# Side-chain substitutions in a minibinder against a phage virulence factor

A binder that lies along an exposed helix has to cover nonpolar side chains while accommodating the charges among them. The quorum-sensing-regulated virulence factor from unclassified Caudoviricetes posed this problem, offering a helical site with acidic residues at one end, a hydrophobic middle and lysines at the other end.

Target sequence: MALCKYSLKDKMLIGKYKHHTIQDAIDINPSYVDWLRVHAKNNFEIDEIAEAYLVDRLALFAISNMNKHLNNKNIKYKKK

Starting 88-residue minibinder: SLAELHKILRRMLKSMMKNEKKLDRLERKLEKIEEQLEEAGDEGKEELEEEKEEVYDDIEEMIEKLMEQLAELEEVVEEIREAKEEMQ

Co-folded model of the target and the binder:
Amino acid sequence: MALCKYSLKDKMLIGKYKHHTIQDAIDINPSYVDWLRVHAKNNFEIDEIAEAYLVDRLALFAISNMNKHLNNKNIKYKKK
Amino acid sequence: SLAELHKILRRMLKSMMKNEKKLDRLERKLEKIEEQLEEAGDEGKEELEEEKEEVYDDIEEMIEKLMEQLAELEEVVEEIREAKEEMQ
Repeated sequence: MALCKYSLKDKMLIGKYKHHTIQDAIDINPSYVDWLRVHAKNNFEIDEIAEAYLVDRLALFAISNMNKHLNNKNIKYKKK
Repeated sequence: SLAELHKILRRMLKSMMKNEKKLDRLERKLEKIEEQLEEAGDEGKEELEEEKEEVYDDIEEMIEKLMEQLAELEEVVEEIREAKEEMQ
């Protein structure tokens, strides 16, 4: 049987966020869901709407995390 | 379109991840040079200090590049927000 693609409202059947919806898992840890998509692709596939949501959330997390990360490194390397 | 904006976004995220990994490698290289400086005698020290300065400059340049990429990412995210509002 072919595996169905997950939608945002479907629940995770595997992994760290088992029993959470796909949307909840993406909201909590989009990097983990993206990792699953790449490395567990035989067992985890999401539909086009969920992929778009994932990319949006990845970008928001990157903006937040990278601002903090780069500000800390700017301070670190300004000391001569 | 939204589809095109999402393709751009994914490419930008991939590029930033690649550059962040490059920055991590530069930081590890700097740490190694600093360890070598602690062990160096007078003969090796000048060469290591020159290498240290080059790596330090490379780190600063990569941080500036990542900050530019972050600003561009913010612009694309705003474009996606606006495009979604037009579809209401």

All structures and binding effects described here were predicted by computation, and none was measured experimentally. Each step modified the parent, the best design up to that point. Target residues are always labelled as such, and all others belong to the binder.

## 1. E20L/I80Y

E20, in helix 1, rested against target M66, while I80, in helix 2, grazed target D56. The pair was predicted to destabilize the complex greatly. L20 kept its contact, and Y80 met target A52 and hydrogen-bonded to its backbone. However, H6 and K84 lost their bonds to target D56, and L9 left target A59. Tyrosine may have crowded this end, although neither substitution was tested alone.

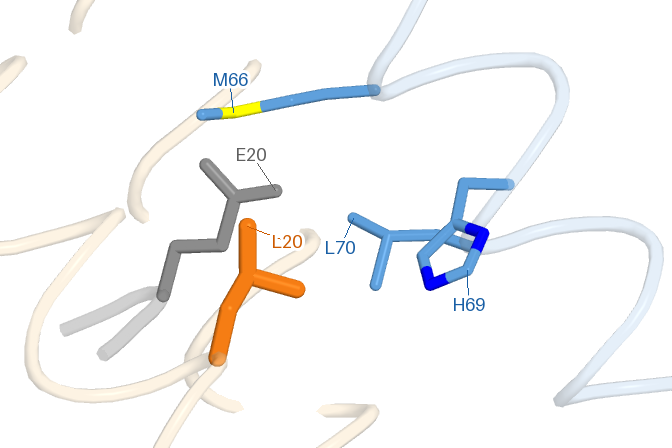
E20L near target M66, H69 and L70, with the old side chain in gray, the new one in orange and target residues in blue. Each close-up shows one of several predicted models, with close polar atoms joined by dashes; the description keeps to bonds found in a majority of the models.

## 2. I63W

I63, in helix 2, lay against target K73. With tryptophan there, the design was predicted to bind worse. W63 contacted target L70 instead and hydrogen-bonded to its backbone, while Y56 lost its hydrogen bond to the backbone of target Y77. The broad ring probably fitted less well than isoleucine.

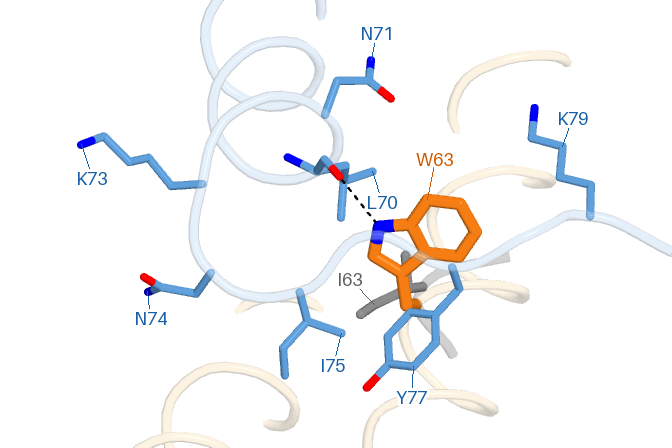
I63W with target L70, K73, N74 and Y77.

## 3. L30F/K84H

L30, in helix 1, brushed target Y77, and K84, in helix 2, formed a salt bridge with target D56. The predicted effect was negative. F30 settled against target Y77, but H84 scarcely reached the aspartate. Losing the charge pair plausibly outweighed any gain from the ring.

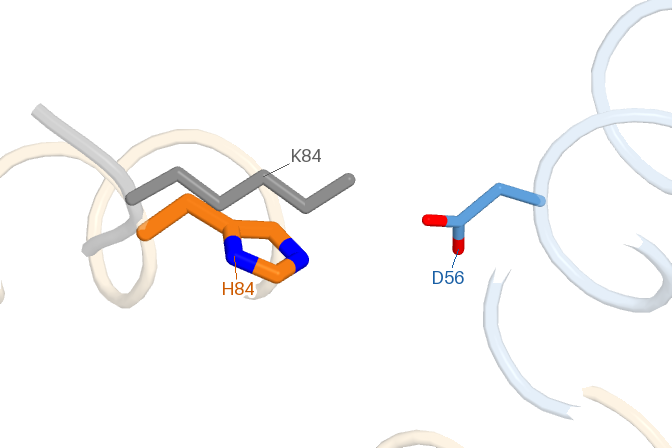
K84H beside target D56.

## 4. E27D

E27, in helix 1, formed a salt bridge with target K73 and both touched and hydrogen-bonded to target Y77. Shortening it was predicted to boost binding, and this design became the parent. D27 kept those interactions and also nestled against target K73. Elsewhere, R10 gained contact with target V55, L30 with target Y77, and L66 with target M66. The shorter acid may have let the helices sit closer together.

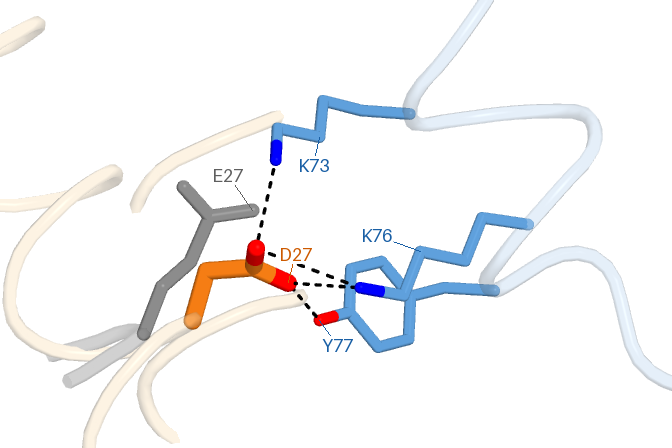
E27D with target K73, K76 and Y77.

## 5. L13W

L13, in helix 1, covered target L58 and A59. Tryptophan was predicted to diminish binding sharply. W13 lay on target A62 instead, the parent's salt bridge between R10 and target D34 broke, and L66 left target M66. The rigid indole was probably too bulky for this space.

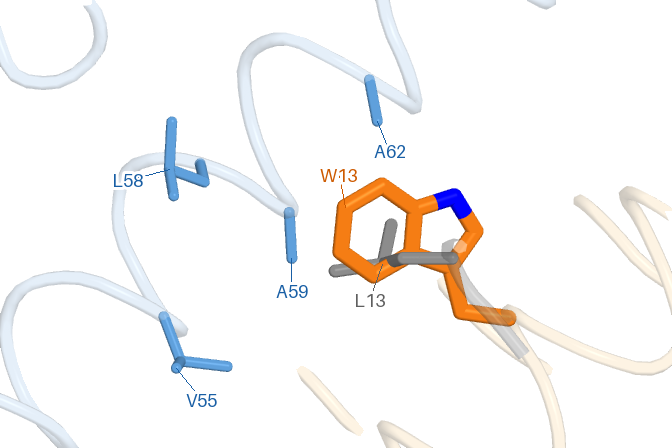
L13W with target V55, L58, A59 and A62.

## 6. M16Y/E74W

M16, in helix 1, contacted target A62 and M66, and E74, in helix 2, leaned on target I63. Together, the substitutions were predicted to be very harmful. Y16 retained only target M66, and W74 stayed on target I63. Despite new contacts elsewhere with target M66 and N74, L9 lost target V55 and R10 lost its bridge to target D34. One or both rings may have disturbed the seating of helix 1.

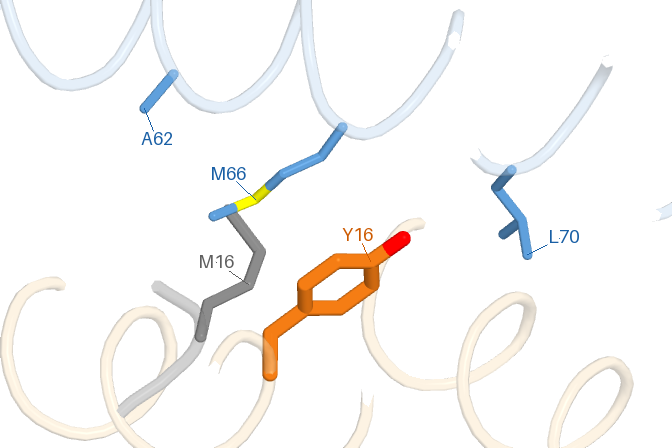
M16Y near target A62, M66 and L70.

## 7. D24E

D24, in helix 1, hydrogen-bonded to target H69. Lengthening it left predicted binding essentially unchanged, so the parent was retained. E24 kept that bond and added a salt bridge to target K73, while L66 lost target M66. As D27 already paired with that lysine, another acid perhaps added little.

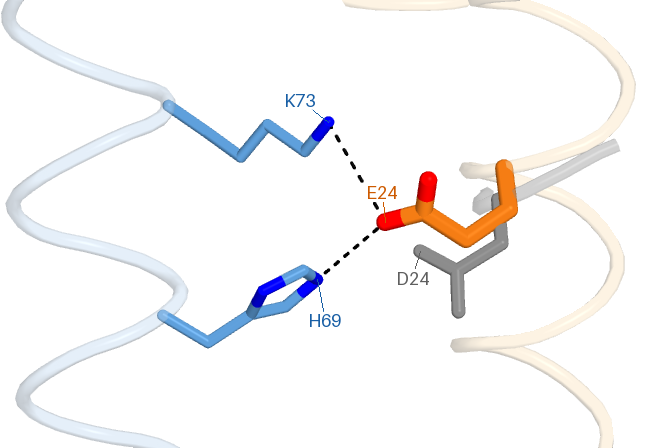
D24E with target H69 and K73.

## 8. E20V/D27H

In the parent, E20 touched target M66 and H69, and D27 engaged target K73 and Y77. The variant was predicted to bind far worse. It could not be placed reliably on the target, so no new contacts could explain the result. Removing acids near the lysine-rich end was one possible cause.

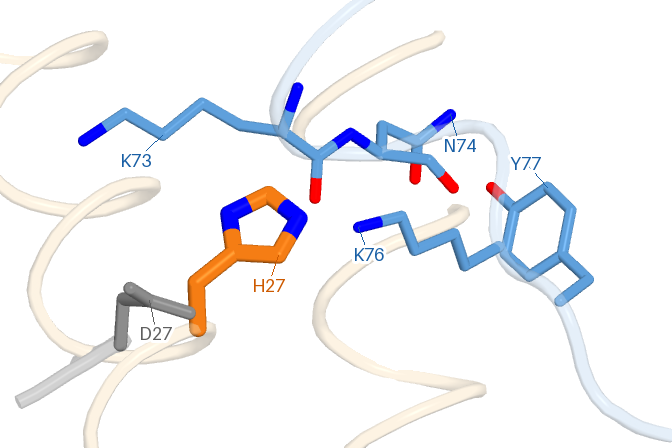
D27H with target K73, N74, K76 and Y77.

## 9. L13A/M67S

L13 sat on target L58 and A59, and M67, in helix 2, on target L70. The predicted effect was strongly negative. A13 only skimmed target A59 and A62, and S67 hardly reached target L70. A new salt bridge from K14 to target D34 apparently could not compensate for the lost hydrophobic contact.

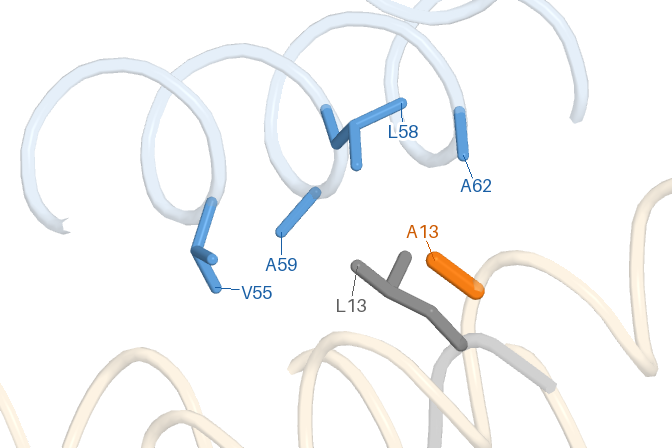
L13A near target V55, L58, A59 and A62.

## 10. E39A/E49L

Neither E39, in helix 1, nor E49, in helix 2, made lasting contact with the target. Replacing both was predicted to be harmless but brought no gain, and the parent stood. A39 and L49 also stayed clear of the interface, which probably explained the neutral result.

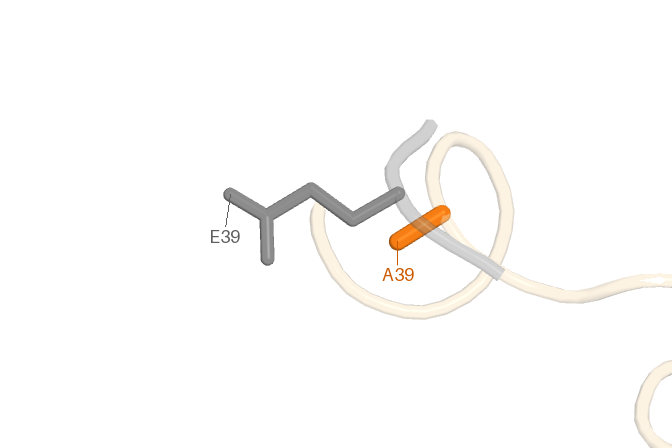
E39A, with no target residue near enough to be shown.

## 11. Y56V/L66V

In helix 2, Y56 lay against target Y77 and hydrogen-bonded to its backbone, while L66 touched target M66 and L70. The two valines were predicted to destabilize the complex. V66 kept both partners, whereas V56 lost steady contact with the target. The missing aromatic contact was a likely cause, though a cost from V66 could not be excluded.

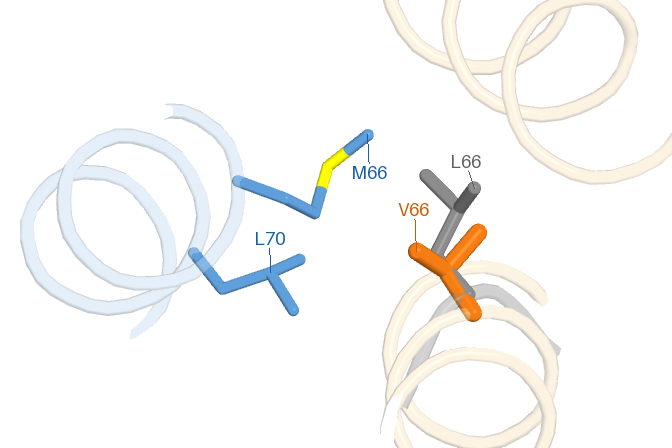
L66V beside target M66 and L70.

## 12. D27Y/V77I

D27 bonded to target K73 and Y77, and V77, in helix 2, lightly touched target A59, L60 and I63. This combination was predicted to diminish binding severely. I77 rested on target A59, and Y27 on target K73, without the former salt bridge or hydrogen bond. L23 and I63 also lost target K73, and Y56 lost its hydrogen bond. Exchanging a small acid for a ring may have disrupted this whole cluster.

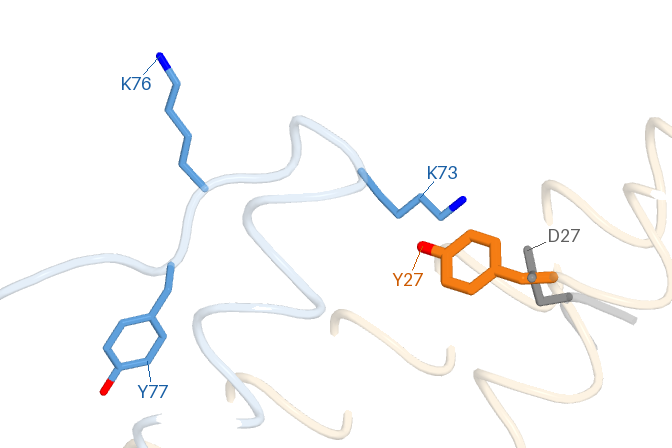
D27Y with target K73, K76 and Y77.

## 13. L70Y

L70, in helix 2, fitted among target I63, M66 and N67. Tyrosine here was predicted to be very harmful, and no dependable bound arrangement emerged. With no contacts to inspect, it could only be inferred that this central position had little room for a larger, more polar ring.

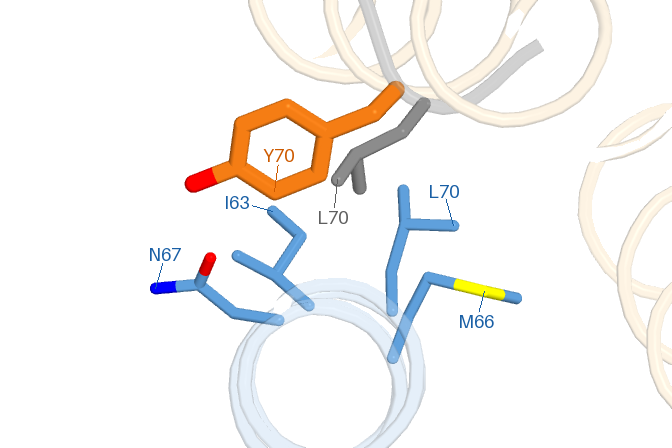
L70Y with target I63, M66, N67 and L70.

## 14. L13R/I63F

L13 contacted target L58 and A59, and I63 contacted target K73. The resulting design was predicted to bind worse. R13 touched target A62, hydrogen-bonded to target S31 and paired with target D34, while F63 met target L70 and N74. The binder shifted, gaining contacts through L2 but losing those of H6 with target D56, R10 with target V55 and L30 with target Y77. The new interactions seemingly did not repay the loss of the original fit.

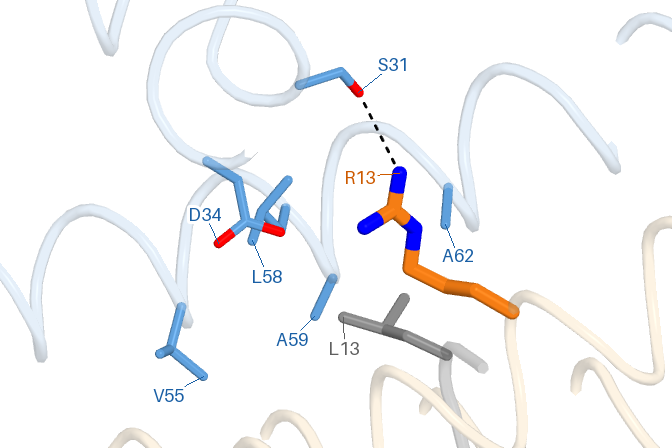
L13R with target S31, D34, L58, A59 and A62.

## 15. L30A

L30 rested on target Y77 in the parent. Truncation was predicted to make little difference and was not carried forward. A30 still touched target Y77, although Y56 lost its hydrogen bond. This suggested that neither that bond nor a large side chain at position 30 was essential.

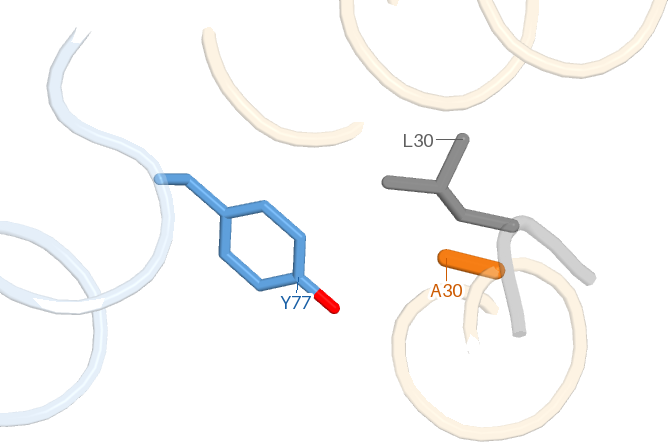
L30A beside target Y77.

## 16. M12Q

M12, in helix 1, had no persistent partner on the target. The predicted effect of glutamine was neutral, and the parent was kept. Q12 found no partner either, so the added polarity probably mattered little to the interface.

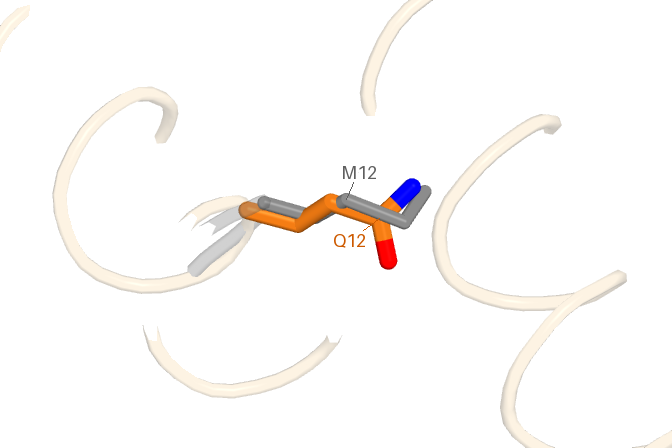
M12Q, with no target residue close enough to appear.

## 17. H6R/L13M

H6, in helix 1, touched target A52 and V55 and hydrogen-bonded to target D56, while L13 covered target L58 and A59. The pair was predicted to stabilize the complex and was kept. R6 preserved the nonpolar contacts and formed a salt bridge with target D56. M13 retained both partners and also reached target A62. Charge pairing and methionine's flexible reach could each have helped, but their contributions were not separated.

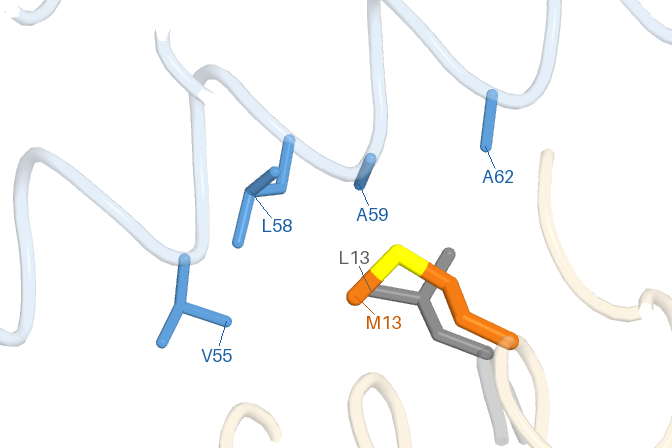
L13M with target V55, L58, A59 and A62.

## The final design and the target's preferences

The best design carried H6R/L13M/E27D and was predicted to bind far better than the starting minibinder.

Final sequence: SLAELRKILRRMMKSMMKNEKKLDRLDRKLEKIEEQLEEAGDEGKEELEEEKEEVYDDIEEMIEKLMEQLAELEEVVEEIREAKEEMQ

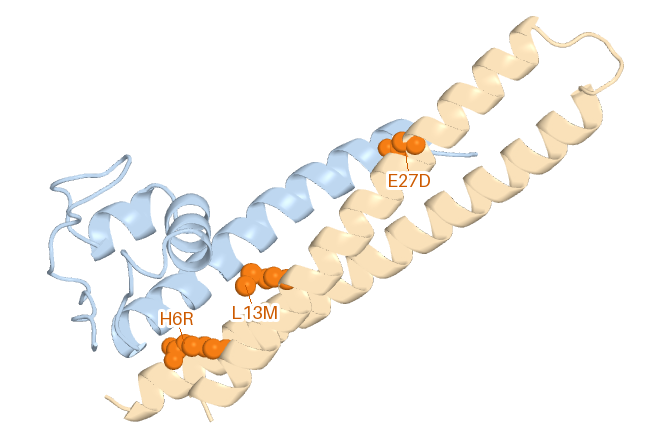
The final complex, with the target in pale blue, the binder in pale orange and side chains that differ from the start as orange spheres.

The predictions favored a binder that complemented each zone of the site. At the acidic end, long basic side chains supplied salt bridges: R6 and K84 to target D56, and R10 to target D34 and E51. In the middle, nonaromatic hydrophobic residues (L9, M13, M16, L66, M67, L70 and L73) covered the surface from target V55 to target L70. At the basic end, a short acid at position 27 suited target K73 and Y77, supported by nonpolar contacts from Y56, I59 and I63.

The predictions disfavored large rings at binder positions 13, 63 and 70. Paired substitutions argued less directly against small or charged residues at 13, rings at 16 and 74, and removal of E20, D27, Y56, M67 or K84. Positions 12, 24, 30, 39 and 49 tolerated the substitutions tried. Overall, predicted binding improved when modest changes in length or charge added contacts while preserving the existing ones.